The binder, a nanobody, covers a mostly helical patch on a DUF739 domain-containing protein, where leucines lie among polar and positively charged side chains. Every structure and binding effect here is a model's prediction, and experiments might show otherwise.

Target: MNYDYTNLKLLIKTRYSTFEKFADALEIGRSTLSLKLNNNAEWSQAEMSRAMKLLGISETEIDKYFFCH

Starting nanobody: QVQLVESGGGLVQPGGSLRLSCVDSRSISRGYTWNWYRQAPGKERELVAALLPNGEENYADSVKGRFTISRDNAKNTVYLQMRDLKPEDTAVYYCNLWDPETARETPWGQGTQVTVSS

Structure prediction before any mutation:
Amino acid sequence: MNYDYTNLKLLIKTRYSTFEKFADALEIGRSTLSLKLNNNAEWSQAEMSRAMKLLGISETEIDKYFFCH
Amino acid sequence: QVQLVESGGGLVQPGGSLRLSCVDSRSISRGYTWNWYRQAPGKERELVAALLPNGEENYADSVKGRFTISRDNAKNTVYLQMRDLKPEDTAVYYCNLWDPETARETPWGQGTQVTVSS
């Protein structure tokens, strides 16, 4: 199932300025992040949890950012 | 203690303009990102615009080209200038701050209501 990452992308840009800086903070490659944001790779539970902590996303917001259609 | 106060909402016709204000009366926002969010009835709160400490502006696609975020440092105030307003812009608008060092946002205030209707 493909997810709409529009909200997540905006938040990343807002809080880290570039996807490169966020990928660095998340400890993954920029291309890996691009694949995830374009629905060409999945998020692991560990990656999603780390992303939520880095971006200040609460568990009540997880659907808005990671599971939006 | 953070004291952010939103104001400037109101009732406008489609195509109209409003300028929202967010005042940091304690002057504690140095180094923080300013955010504007909105929440329409029955919908989740969404990020609308942000102003980063380096002056970078980011906008949701739904408002890009119509909304402008700006700051007046002498007044400790951030504005959201809204132009070409549409019924789908109807919402309560909130401002808050995000601290990049702690990865935390300030609590939500009461917000200011914007209603776009003929």
């Amino acid at each position: 199932m493909n997810y709409d990452y529009t909200n997540l992308k905006l938040l990343i840009k807002t809080r880290y300025s570039t996807f490169e800086k966020f990928a660095d903070a998340l400890e993954i490659g920029r291309s890996t992040l691009s694949l995830k944001l374009n629905n060409n790779a999945e998020w692991s539970q560990a990656e999603m949890s780390r992303a939520m902590k880095l971006l200040g996303i609460s568990e009540t917001e997880i659907d808005k950012y990671f599971f939006c259609h | 203690q953070v004291q952010l106060v939103e104001s400037g909402g109101g009732l406008v016709q489609p195509g109209g303009s409003l300028r929202l204000s967010c005042v940091d009366s304690r002057s504690i926002s140095r180094g923080y990102t300013w955010n504007w969010y909105r929440q329409a009835p029955g919908k989740e709160r969404e990020l609308v615009a942000a102003l980063l400490p380096n002056g970078e502006e980011n906008y949701a696609d739904s408002v890009k080209g119509r909304f402008t975020i700006s700051r007046d440092n002498a007044k400790n105030t951030v504005y959201l200038q809204m132009r070409d307003l549409k019924p789908e812009d109807t919402a309560v608008y909130y401002c808050n701050l995000w601290d990049p060092e702690t990865a935390r946002e300030t609590p939500w205030g009461q917000g200011t209501q914007v209603t776009v209707s003929s």

Residues are numbered sequentially along each chain, not by an antibody scheme. Each step mutates the parent, the best design so far, and is judged against it.

The nanobody's Trp98, in the CDR3 loop, packs against target Arg15. Does p.Trp98Asp improve binding, or is it a liability? It is predicted to be a severe liability, and is dropped. The variant cannot be placed on the target with confidence. Aspartate could in principle pair with arginine, but probably cannot replace the broad surface of a tryptophan ring.

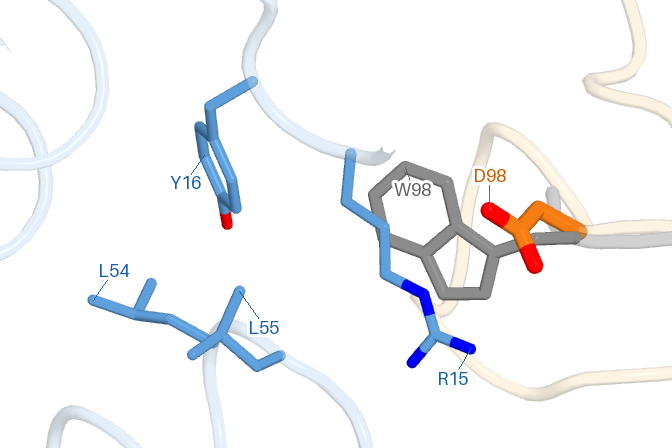
p.Trp98Asp is laid onto the parent's pose, with the old side chain gray, the new one orange, and target Arg15, Tyr16, Leu54 and Leu55 blue. Each close-up shows one of several predicted models, with close polar atoms joined by dashes; the text follows the consensus of the predictions, so the two can differ.

Asn58, in CDR2, rests against target Lys13. Does p.Asn58Gln improve recognition of the target? Yes, predicted recognition improves, and this becomes the parent. Gln58 touches both Lys13 and Thr14. Elsewhere, the binder's Glu56 gains a hydrogen bond to target Ser17, while its Glu44 leaves target Lys64. The gain may owe more to this small resettling than to the longer side chain itself.

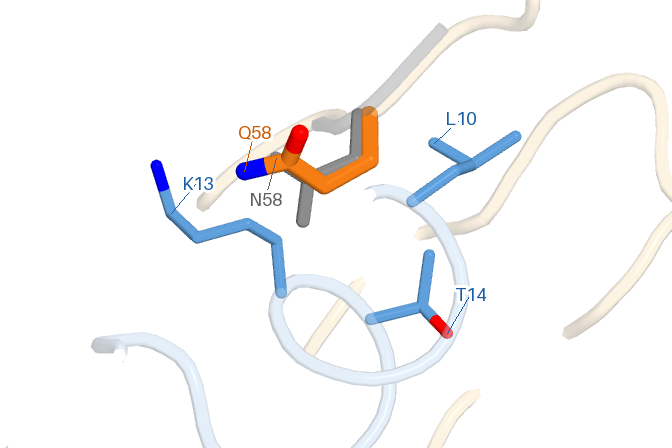
p.Asn58Gln is shown with target Leu10, Lys13 and Thr14.

How would you characterise p.Glu56Phe, which replaces the CDR2 residue now hydrogen-bonded to target Ser17? Predicted binding is badly impaired, so the parent stands. No reliable pose emerges. Phenylalanine cannot make that bond, and its bulky ring may be hard to accommodate beside a small polar residue.

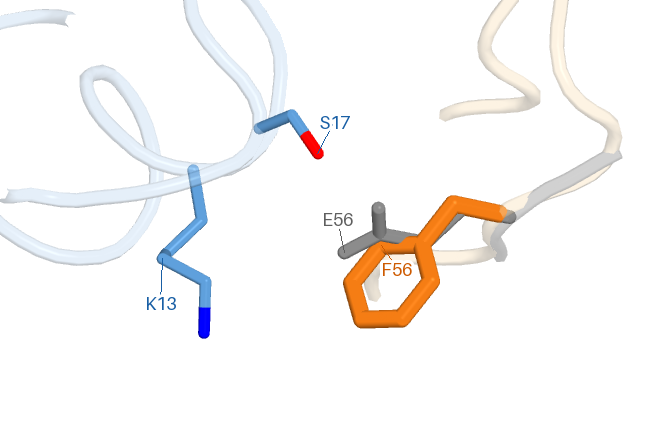
p.Glu56Phe is laid onto the parent's pose near target Lys13 and Ser17.

Leu52, also in CDR2, lies against target Thr14 and Ser17. What is your call on p.Leu52Arg: keep, cut or indifferent? Keep, as modelled binding improves. Arg52 retains both contacts and adds hydrogen bonds to the backbone of target Thr14 and Arg15. Carbonyls near a helix end are good partners for arginine, though the benefit could also come simply from placing a polar residue here.

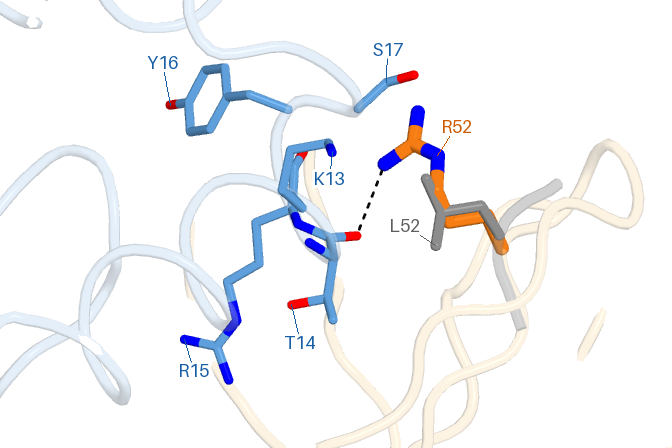
p.Leu52Arg is shown with target residues Lys13 through Ser17.

Asn35, in CDR1, only grazes target Arg15. Would you estimate that p.Asn35Ile strengthens, weakens or preserves binding? It weakens it greatly, by this estimate, and is discarded. Ile35 packs on target Thr14, but the binder's Arg52 and Gln58 stop doing so, and Arg52 trades its backbone bond to Arg15 for one to Lys13. The new contact seems to come at its neighbours' expense.

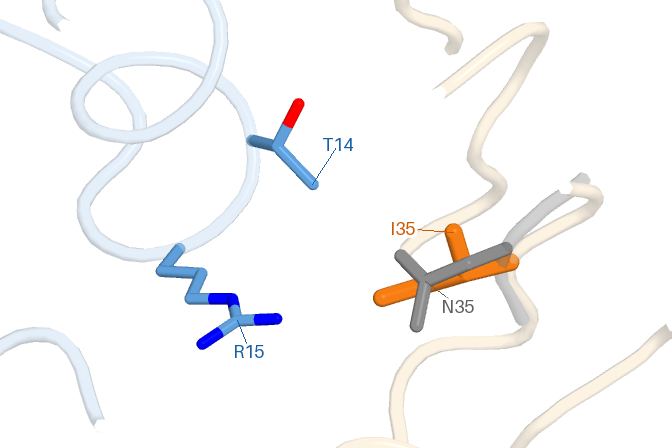
p.Asn35Ile is shown with target Thr14 and Arg15.

In the parent, Arg52 bonds to the target's backbone, and Trp98 now spans target Arg15, Leu55 and Gly56. Would p.Arg52Gly/p.Trp98Tyr bind more weakly or more strongly? Far more weakly, the model suggests, so neither mutation stays. Gly52 makes no lasting contact, Tyr98 keeps only Arg15, and the binder's Glu105 comes close to the like-charged target Glu61. This step alone cannot divide the blame.

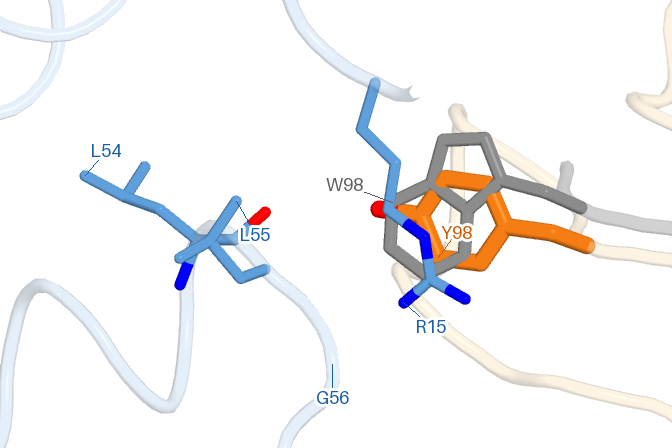
The p.Trp98Tyr half of the pair is shown with target Arg15, Leu54, Leu55 and Gly56.

Does p.Glu56Leu, at the residue hydrogen-bonded to target Ser17, help or hinder? It hinders predicted binding, and Glu56 remains. Leucine packs against Ser17 but cannot bond to its hydroxyl. Together with the phenylalanine result, this suggests that a polar partner suits the spot better than a hydrophobic one.

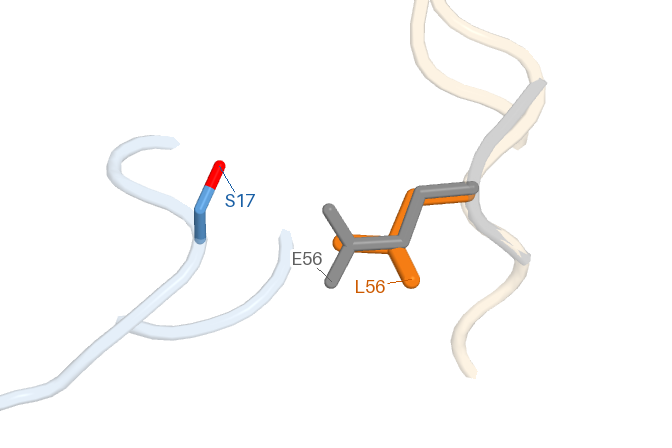
p.Glu56Leu is shown with target Ser17.

Ala103, in CDR3, just brushes target Lys53, Leu54 and Gly56. Does p.Ala103Leu confer better recognition? Yes, computed recognition improves, and the mutation is carried forward. Leu103 packs against target Leu54, probably burying hydrophobic surface that alanine is too short to cover.

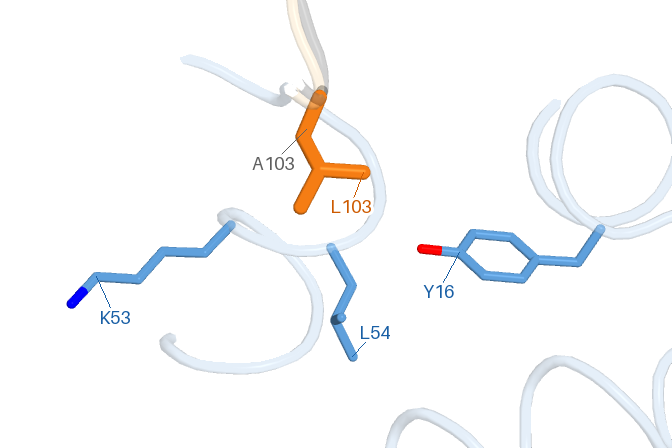
p.Ala103Leu is shown with target Tyr16, Lys53 and Leu54.

What outcome do you expect from p.Arg52Asn, given arginine's backbone bonds and its packing on target Thr14 and Ser17? Predicted binding is essentially unchanged, and the parent keeps Arg52. Asn52 makes only faint contact with those two residues. The contacts do not explain the tie, which warns against treating arginine's bonds as indispensable.

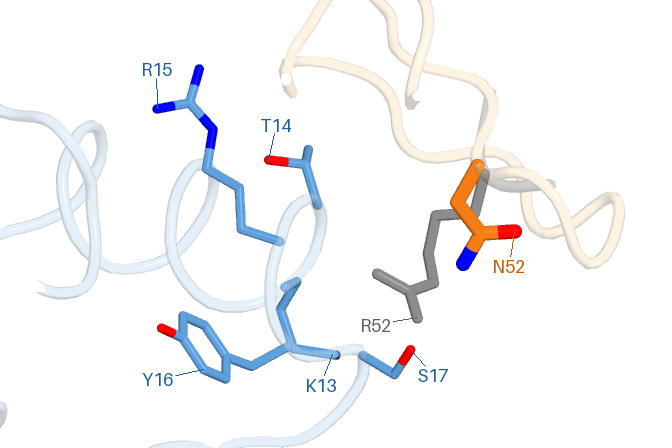
p.Arg52Asn is shown with target residues Lys13 through Ser17.

In CDR2, Asn54 has no stable contact with the target, while Gln58 touches its Lys13 and Thr14. Should p.Asn54Ser/p.Gln58Asn be kept or cut, or does it not matter? Kept, because predicted binding improves. Ser54 also stays clear of the target, the restored Asn58 touches the same two residues, and the binder's Glu56 adds packing on Ser17. The loop may sit better, but neither mutation can be credited alone. Evidently, reaching Thr14 does not require glutamine.

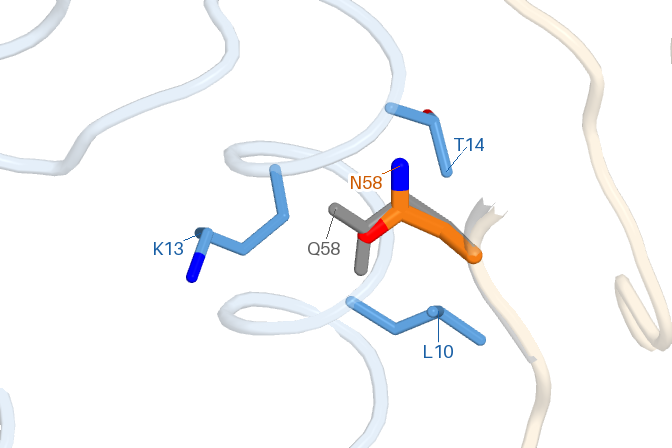
The p.Gln58Asn half of the pair is shown with target Leu10, Lys13 and Thr14.

Leu103 packs against target Leu54. By your best estimate, does p.Leu103Ile strengthen, weaken or preserve binding? The computed answer is that it weakens it, so leucine stays. Ile103 merely skims target residues Lys53 through Gly56. The two side chains are the same size, but isoleucine branches nearer the backbone, which likely spoils the fit.

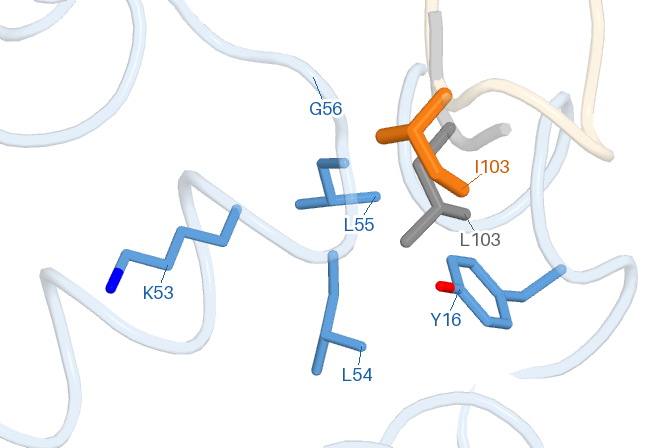
p.Leu103Ile is shown with target Tyr16, Lys53, Leu54, Leu55 and Gly56.

Arg52 still reaches the backbone of target Thr14 and Arg15. Would p.Arg52His bind more weakly than the parent, or more strongly? More weakly, according to the prediction, and it is set aside. His52 loses the bonds and hardly meets Thr14 and Ser17. Asparagine gives up as much without penalty, so the ring's shape may be the difficulty.

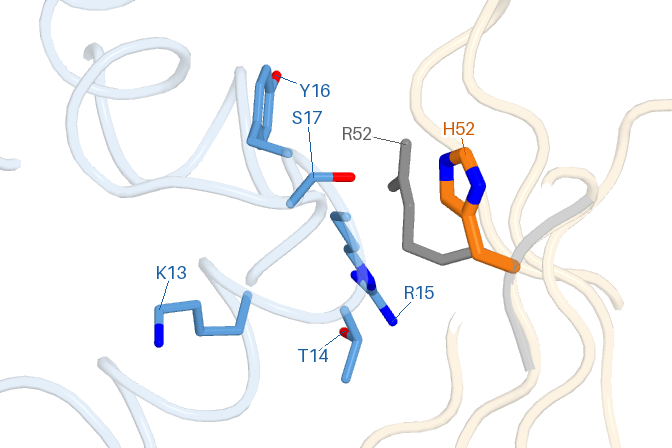
p.Arg52His is shown with target residues Lys13 through Ser17.

In CDR2, Ala50 sits against target Thr14, and Tyr59 lightly touches target Leu10. Is p.Ala50Leu/p.Tyr59Asp an improvement or a liability? It is a major predicted liability, and the parent is retained. The model finds no trustworthy arrangement for the complex. Leucine might crowd Thr14, or aspartate might unsettle the nanobody where an aromatic ring had been, but the effects cannot be separated.

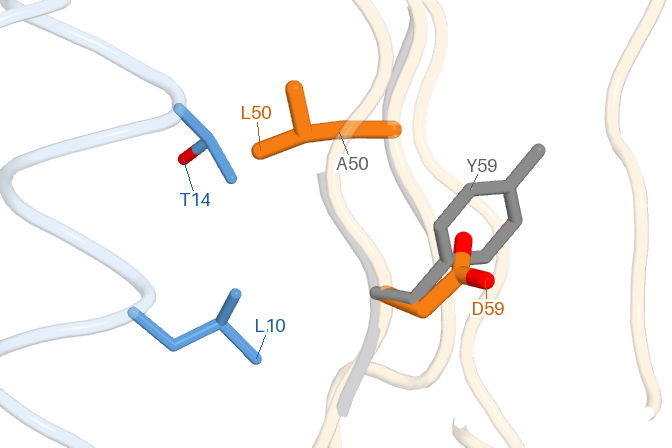
p.Ala50Leu/p.Tyr59Asp is laid onto the parent's pose near target Leu10 and Thr14.

Trp98 covers target Arg15, Leu55 and Gly56. Does p.Trp98Tyr on its own improve recognition? No, modelled recognition worsens sharply, and tryptophan is kept. Again Tyr98 touches only Arg15, and the binder's Glu105 approaches target Glu61. The smaller ring apparently cannot bridge the two stretches of target, and could by itself account for the earlier loss alongside p.Arg52Gly.

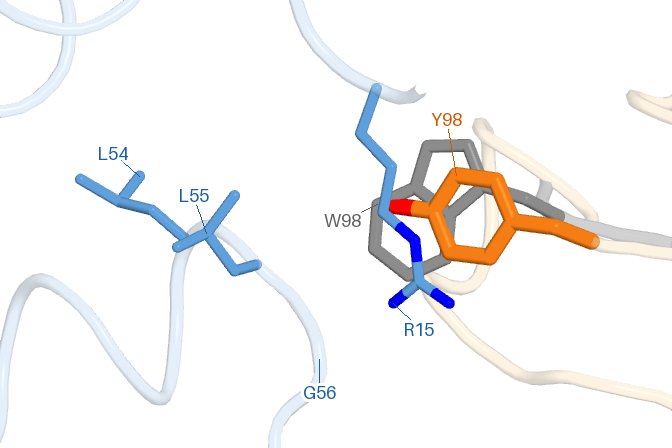
p.Trp98Tyr is shown with target Arg15, Leu54, Leu55 and Gly56.

How would you describe the effect of p.Leu103Pro, at the residue that rests on target Leu54? Predicted binding is impaired, so the parent holds. Pro103 makes only glancing contact with target Lys53 and Leu54. Proline probably lacks the reach, and may also constrain the loop.

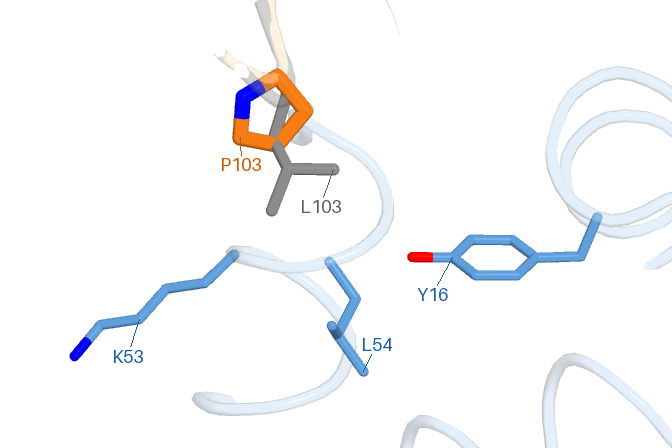
p.Leu103Pro is shown with target Tyr16, Lys53 and Leu54.

Arg52 bonds to the target's backbone and packs on its Thr14 and Ser17. Is p.Arg52Thr one to keep, one to cut, or a matter of indifference? Cut, since computed binding worsens. Thr52 scarcely reaches Thr14, the binder's Glu56 stops packing on Ser17, and its Asn58 leaves Thr14. Unlike asparagine, this branched residue seems to loosen its neighbours' contacts too.

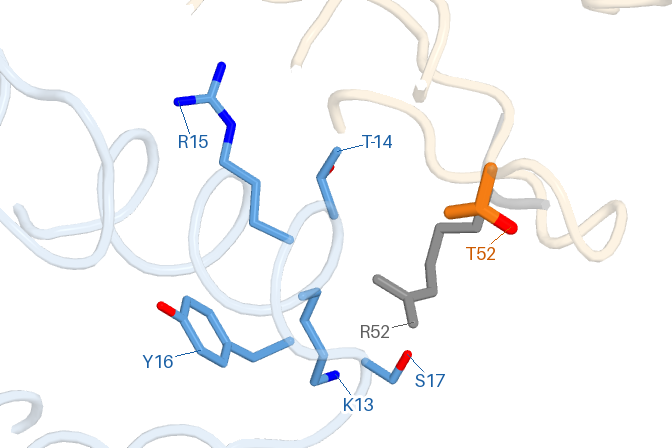
p.Arg52Thr is shown with target residues Lys13 through Ser17.

The best design overall carries p.Leu52Arg/p.Asn54Ser/p.Ala103Leu, with position 58 back at its original asparagine. It is predicted to bind far better than the starting nanobody, with a confidently modelled interface.

Final nanobody: QVQLVESGGGLVQPGGSLRLSCVDSRSISRGYTWNWYRQAPGKERELVAALRPSGEENYADSVKGRFTISRDNAKNTVYLQMRDLKPEDTAVYYCNLWDPETLRETPWGQGTQVTVSS

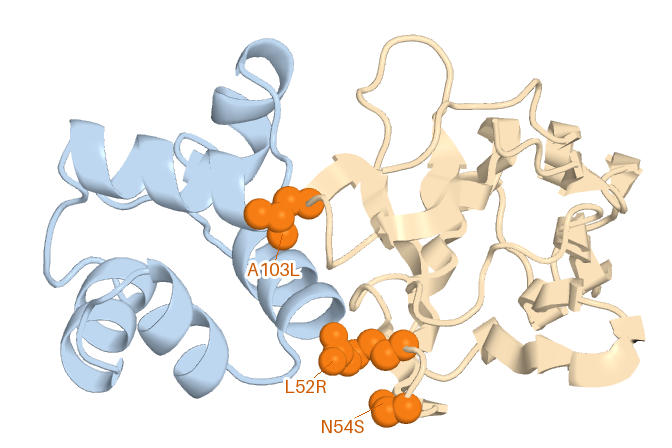
The final complex is shown with the target pale blue, the binder pale orange, and the side chains that differ from the start as orange spheres.

The predictions favor a binder that surrounds target Thr14 and Arg15. Arg15 takes a hydrogen bond from the binder's Tyr37, a salt bridge from Glu105 and packing from Trp98, whose large ring also reaches target Leu55 and Gly56. Thr14 is enclosed by the binder's Leu47, Ala50, Arg52 and Asn58, while the backbone of framework Arg45 bonds to target Lys64. The model prefers a hydrogen-bonding glutamate at binder position 56 for target Ser17, and leucine at 103 for target Leu54. At 52 it favors arginine, with asparagine about equal.

The changes it disfavors are a smaller residue at 98, hydrophobic residues at 56, isoleucine at 35, histidine or threonine at 52, isoleucine or proline at 103, and Leu50 combined with Asp59.